# Changes to a minibinder for orotate phosphoribosyltransferase

The starting design is a 65-residue minibinder that lays two helices against orotate phosphoribosyltransferase from Clostridium botulinum. All structures and binding effects here are computed predictions, not experimental findings.

Target sequence: MSNINVIDILKESDALLEGHFLLSSGRHSNRYCQCAKLLQCPQKAEKVISVIAEKLKEVDFNIIVGPAMGGVIVSYELARQTNKPGIFAERKEGVMCIRRGFEIKKGDKVIISEDVVTTGKSSLEVAKVIEEMGGEVVGIACIVDRRAEDIKTNYPIYSACKLEIETYEKDNCELCKKNIPFVKPGSREQK

Starting design: SNHLTREEKEELVEEYDEMIDIMSRHYAYLVANTPGGAESRPAIEMFQLHMDFMEGRREVLRSMQ

Backbone model:
Amino acid sequence: MSNINVIDILKESDALLEGHFLLSSGRHSNRYCQCAKLLQCPQKAEKVISVIAEKLKEVDFNIIVGPAMGGVIVSYELARQTNKPGIFAERKEGVMCIRRGFEIKKGDKVIISEDVVTTGKSSLEVAKVIEEMGGEVVGIACIVDRRAEDIKTNYPIYSACKLEIETYEKDNCELCKKNIPFVKPGSREQK
Amino acid sequence: SNHLTREEKEELVEEYDEMIDIMSRHYAYLVANTPGGAESRPAIEMFQLHMDFMEGRREVLRSMQ
């Protein structure tokens, strides 16, 4: 296994853009991350997810749960690489649940899979469901950990990479002060 | 919250479309890169199960007009 430069792969797939961005919140940022662009290329996704699988060799777990939508592909590919079952969670009427005959058995040691961890709130929601079924969440796996430094979770994070994304209020943006024009990502097709 | 707006329904259908496309690409990659296919049979079956669930979910959303 060679050294894998995850940042370079994210840039090559257009999953990580650098520049000046107007976010839906109205804040500005210097980076924009969309893991779906990586996941569209299975060969690149396999390489990036292998970084996570390597970190999980030291972790005692027996099942992976990925919340829909972003966590499902990560769950499947990580399960394939670690030779563990992978399942998914989904919302029914706004409530996160595990359905489809999928089971978490009492004593199961669970890795939650995500594409991106920002605040960890969605992962904690899935963790609550797993724990109510009698499982034990032993970690969160993700392609990108972009948590701010003051954001903590109750579980270890096993990521392919950690991104520092600088965000600014629109009235106090260092990129605006440098006269760098921003773009609004989203509704247009992007590469 | 029992009713989705038209816009919310269309956005959710688009999300399922994207995920199904991504899963299809992973399925094709797996089949192409596994000699004989036998060793990946459980993984292939898991992909088929997930795709069937996602396709079924999308069809339910489409029928809620």

The binder's first helix runs from target M69 past I73 and L39 to P42 and E46. Its second helix covers target V72, Y76, F88 and F102, next to R100. Each design changes the current lead, the best binder so far, which is initially the starting design.

## H to K at position 26, H to R at 50, M to Y at 54

With K26, R50 and Y54 in place, predicted binding is greatly reduced. In the lead, binder H26 hydrogen-bonds to the backbone of target L39, while binder H50 and M54 lie against target F88. The variant cannot be placed reliably, and this design alone cannot apportion the loss.

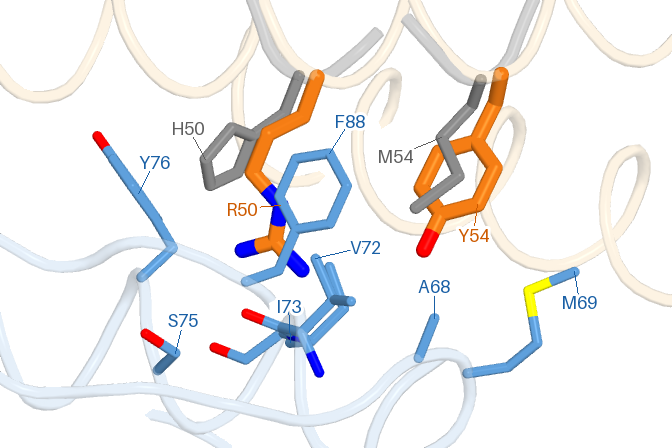
H to R at 50 and M to Y at 54, overlaid on the lead's pose, with old side chains gray, new ones orange and target residues, including V72, Y76 and F88, blue. Dashes in these pictures mark polar contacts in a single prediction; the text counts only contacts that most of the models share.

## M to L at position 23, A to V at 43

Once L23 and V43 are introduced, binding is expected to stay about level with the current lead, which is kept. Leucine rests on target I73 as methionine does, suggesting that either hydrophobic side chain serves. Binder A43's backbone hydrogen bond to target Y76 gives way to a glancing contact.

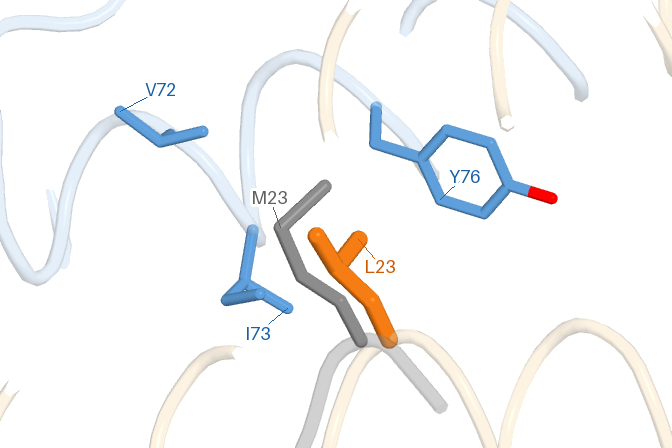
M to L at 23, beside target V72, I73 and Y76.

## I to N at position 22

The N22 variant's predicted affinity is probably lower than the current lead's. Binder I22 nestles among target L39, Q40 and I73, whereas the variant has no dependable placement. A polar amide may be a poor match for this largely hydrophobic patch.

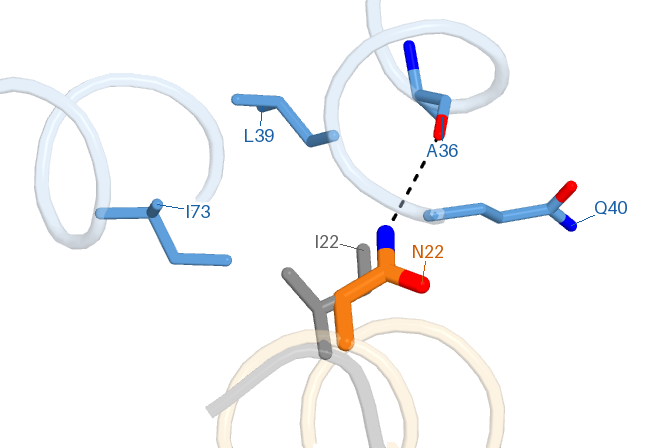
I to N at 22, among target A36, L39, Q40 and I73.

## Y to F at position 16, Y to L at 29, F to T at 53

Together, F16, L29 and T53 sharply weaken predicted binding. The original rings meet target M69, E46 and F88 respectively, and the new contacts are uncertain. Leucine cannot reproduce binder Y29's hydrogen bond to target E46, which may be part of the cost.

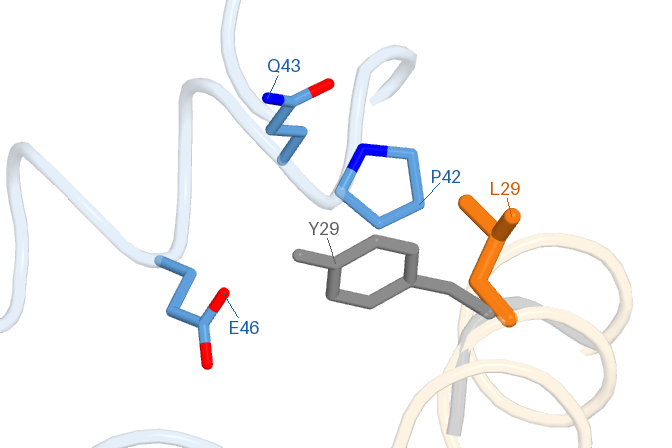
Y to L at 29, overlaid on the lead's pose near target P42, Q43 and E46.

## E to P at position 18, L to Y at 49

If the binder takes on P18 and Y49, its engagement is predicted to be impaired. Binder E18 only grazes target A36, and binder L49 leans on target F102. No clear pose emerges for the variant. Proline could distort the first helix, or tyrosine could crowd the interface along the second.

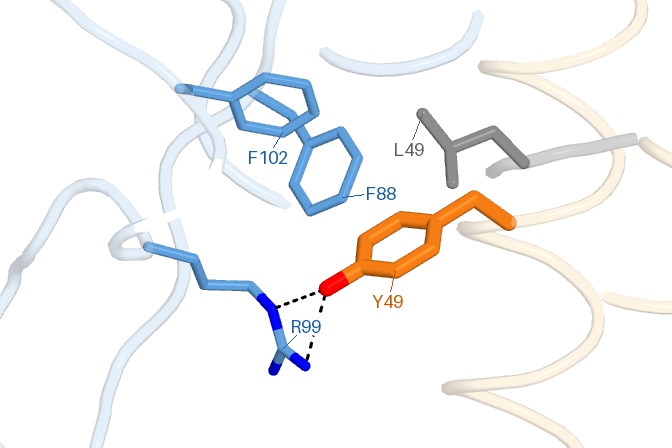
L to Y at 49, near target F88, R99 and F102.

## R to L at position 25

With leucine at 25, computed binding is reduced. Binder R25 lies along target Q40 and P42, but the variant's position is unresolved. A shorter, branched side chain may lack arginine's reach across this partly polar surface.

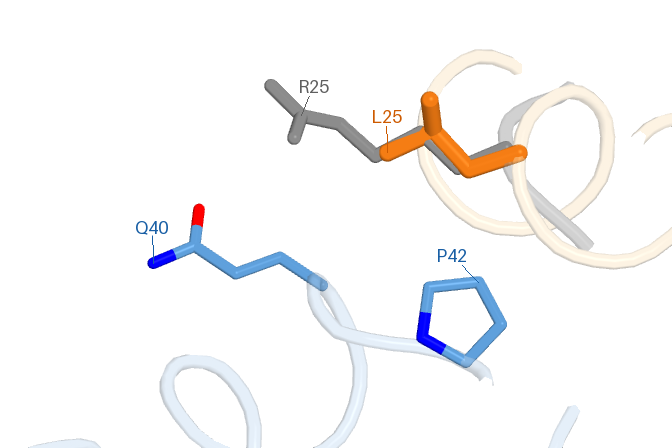
R to L at 25, beside target Q40 and P42.

## E to D at position 18, H to R at 26

Once D18 and R26 are introduced, binding is expected to fall far below the current lead's. The variant has no reliable pose. Binder E18 hardly meets the target, so losing histidine's fit against target L39, P42 and I73 seems the likelier cause, although aspartate also suits helices less well than glutamate.

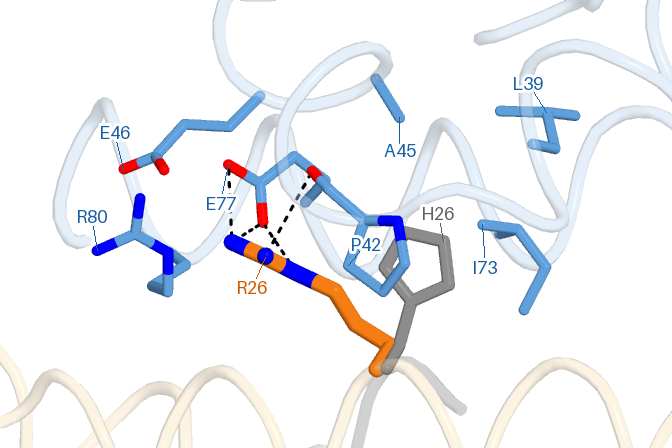
H to R at 26, near target L39, P42 and I73.

## E to L at position 15, R to D at 25, F to H at 53

With L15, D25 and H53, modelled affinity is much lower than the current lead's. Binder E15 merely brushes target M69, but binder R25 covers target Q40 and P42, and binder F53 meets target F88, R100 and F102. The polar replacements may disturb that packing, though no trustworthy pose shows how.

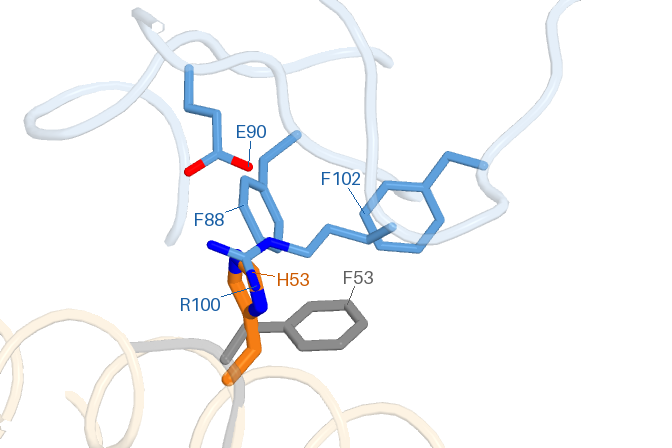
F to H at 53, overlaid on the lead's pose near target F88, R100 and F102.

## Y to Q at position 29

Glutamine at 29 weakens predicted binding. Binder Y29 rests on target P42, Q43 and E46 and hydrogen-bonds to the last of these, while glutamine's contacts cannot be assigned. Since glutamine can also donate hydrogen bonds, the ring's surface and reach probably matter.

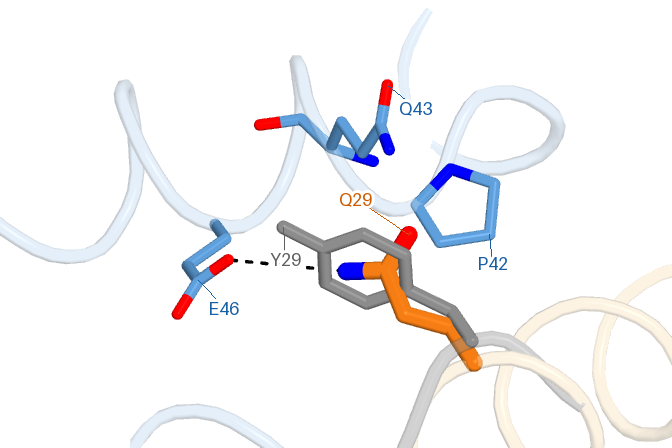
Y to Q at 29, beside target P42, Q43 and E46.

## F to D at position 53

If the binder takes on D53, its engagement is predicted to be roughly preserved, and the lead stands. Packing against target F88 and F102 is lost, but aspartate forms a salt bridge with target R100. That gain may be offset by the lost packing and by like charges, with binder D53 near target E90 and binder R57 near target R99.

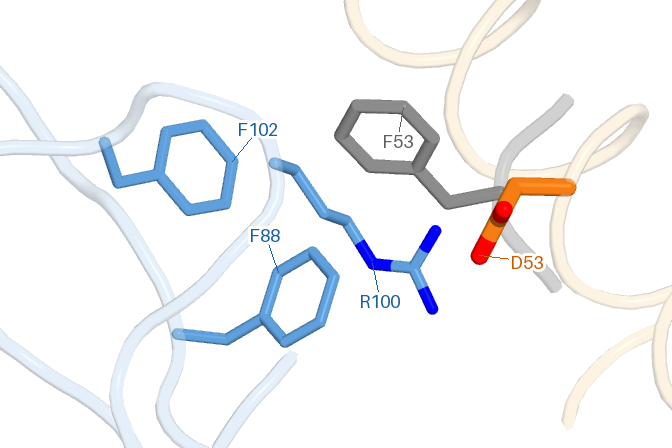
F to D at 53, beside target F88, R100 and F102.

## H to K at position 26

With lysine at 26 as the only change, predicted binding is greatly reduced, and no convincing pose remains. A flexible, charged chain apparently cannot replace a compact ring that fits against target P42 and I73 while bonding to the L39 backbone. This change could account for the first design's loss, though it does not clear that design's other changes.

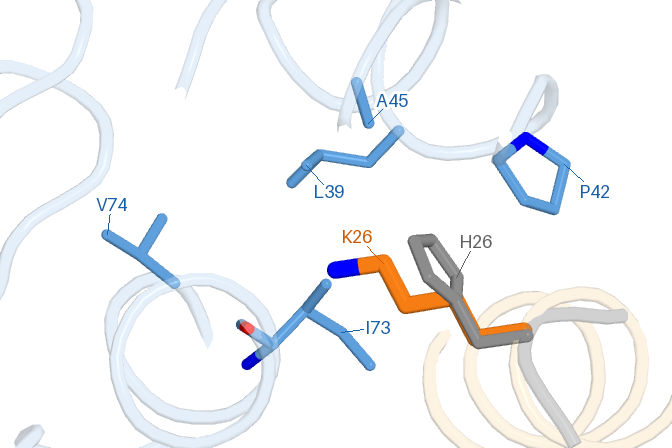
H to K at 26, overlaid on the lead's pose near target L39, P42 and I73.

## Y to W at position 16, E to D at 39

Once W16 and D39 are introduced, binding is expected to increase, and this design becomes the current lead. Tryptophan keeps tyrosine's contact with target M69, and binder loop position 39 has no lasting contact before or after. Binder E15 now settles on target M69, and binder M23 and H26 reach target Y76. The larger ring may adjust how the helix sits, but neither change is tested alone.

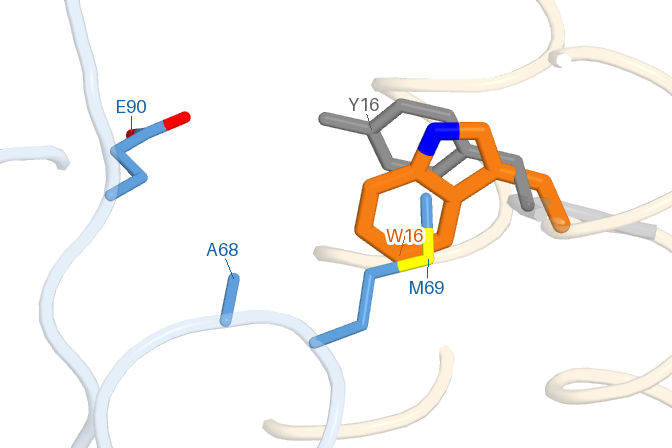
Y to W at 16, near target A68, M69 and E90.

## H to W at position 26

The W26 variant's computed affinity is far lower than the current lead's. Binder H26 sits against target P42, I73 and Y76 and bonds to the L39 backbone, whereas the variant finds no definite position. Tryptophan also offers a ring and a hydrogen-bond donor, so its size or geometry is presumably the obstacle.

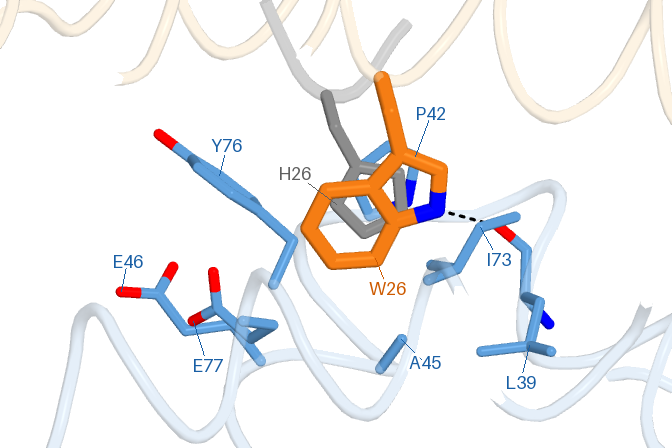
H to W at 26, among target L39, P42, I73 and Y76.

## F to L at position 53

Leucine at 53 greatly improves predicted binding and is carried forward. Phenylalanine touches target A68, F88, E90 and R100, while leucine keeps only F88 and the binder shifts. Binder I22 gains target A36, and binder L30 and P42 gain target R80. Binder M23 and H26 leave target Y76, and binder A43 leaves target R80. The benefit may come from this overall reseating.

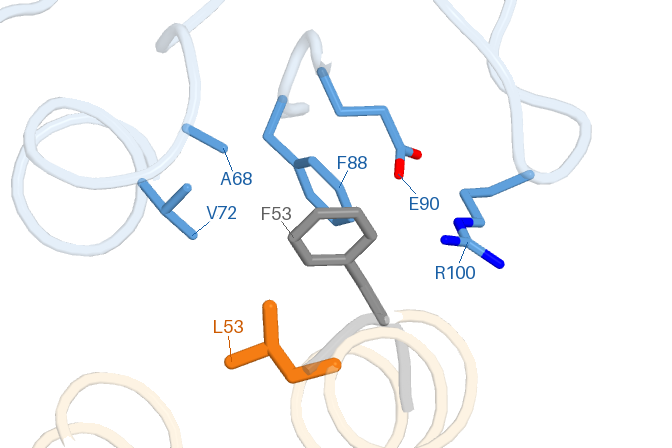
F to L at 53, near target A68, F88, E90 and R100.

## R to Y at position 25, H to R at 26, L to V at 49

If the binder takes on Y25, R26 and V49, its engagement is predicted to be severely impaired. In the lead, binder R25 and H26 both meet target P42, and binder L49 now lies against target V72, Y76 and F88. The variant's pose is uncertain. Losing histidine fits the earlier results, though the other changes may contribute.

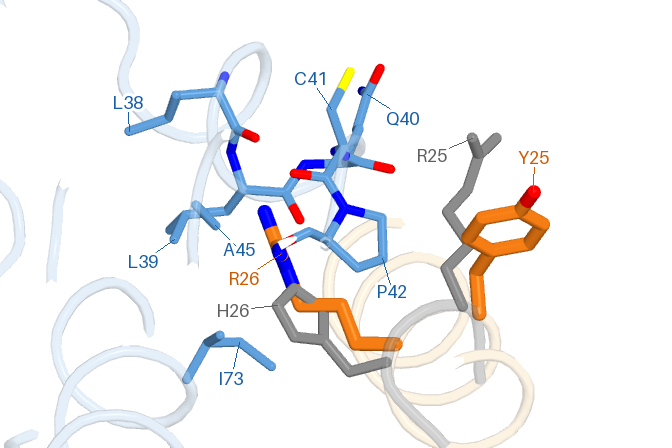
R to Y at 25 and H to R at 26, overlaid on the lead's pose near target L39, Q40 and P42.

## E to Q at position 45

With glutamine at 45, modelled binding is roughly maintained, and the change is not kept. Both side chains only skim target Y76, which suggests that the charge here matters little.

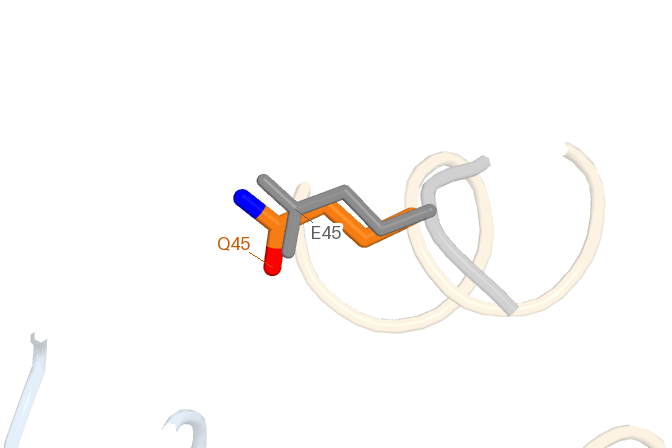
E to Q at 45, with no target residue close enough to draw.

## N to H at position 2, E to K at 11, I to A at 22

Once H2, K11 and A22 are introduced, binding is expected to drop steeply. Position 2 moves from target E93 to G94 and V95, and position 11 trades target R188 for a hydrogen bond to S24. Alanine keeps target A36 and Q40 but loses L39 and I73.

The binder shifts, and its E18 gains hydrogen bonding to target S187. However, binder R25 leaves target P42, binder H26 leaves target I73, and binder Y29 loses its bond to target E46. Removing isoleucine's hydrophobic bulk is a plausible cause, in line with the asparagine design, but it is not isolated here.

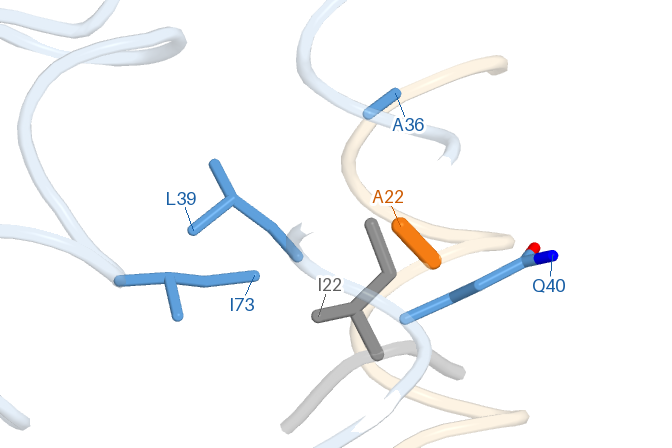
I to A at 22, among target A36, L39, Q40 and I73.

## W to Y at position 16, D to L at 52, L to F at 53

With Y16, L52 and F53, predicted affinity is higher than the current lead's, and all three are kept. Tyrosine stays on target M69. Leucine at 52 retains aspartate's contact with target F88 and adds R100, while phenylalanine at 53 extends from target F88 to M69 and V72. Binder M46 gains target I73, and binder E59 no longer sits near the like charge of target E90. A more continuous hydrophobic surface over target F88 may explain the combined gain.

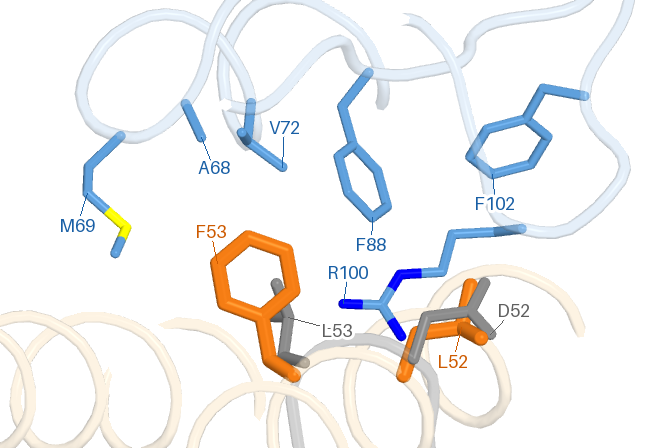
D to L at 52 and L to F at 53, near target M69, V72, F88 and R100.

## The final design and what the target favors

The last design is the best overall: SNHLTREEKEELVEEYDEMIDIMSRHYAYLVANTPGGADSRPAIEMFQLHMLFMEGRREVLRSMQ

Its predicted binding is far better than the starting design's. Positions 16 and 53 return to their original residues, leaving only E to D at position 39 and D to L at position 52. Binder F53 nevertheless has different partners than at the start, so a side chain is best judged together with its neighbors and pose.

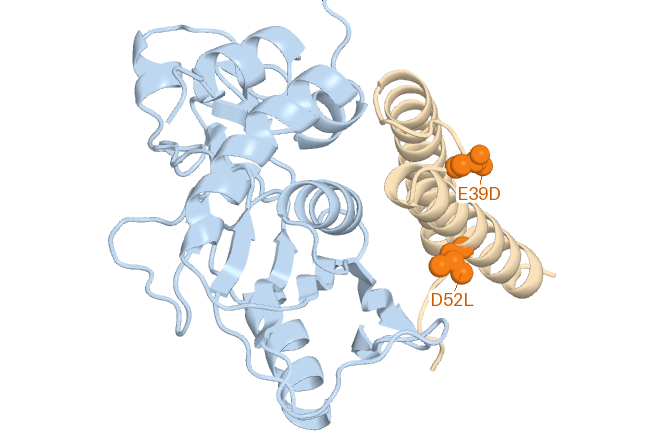
The final complex, with the target pale blue, the binder pale orange and side chains that differ from the start as orange spheres.

On the binder's first helix, the predictions most clearly favor histidine at 26, bonded to the target L39 backbone. They also favor tyrosine at 29 reaching target E46, arginine at 25 along target Q40 and P42, and probably a bulky hydrophobic residue at 22 against target L39 and I73. Tyrosine or tryptophan at 16 covers target M69, and methionine or leucine serves at 23.

On the second helix, they favor hydrophobic side chains at 49, 52 and 53 around target F88, with binder E59 forming salt bridges to target R99 and R100. Position 53 accepts several kinds of side chain, and 45 tolerates losing its charge. The predictions argue against long, charged or oversized replacements at 26, giving up the ring at 29 or the reach at 25, and, less firmly, small or polar residues at 22.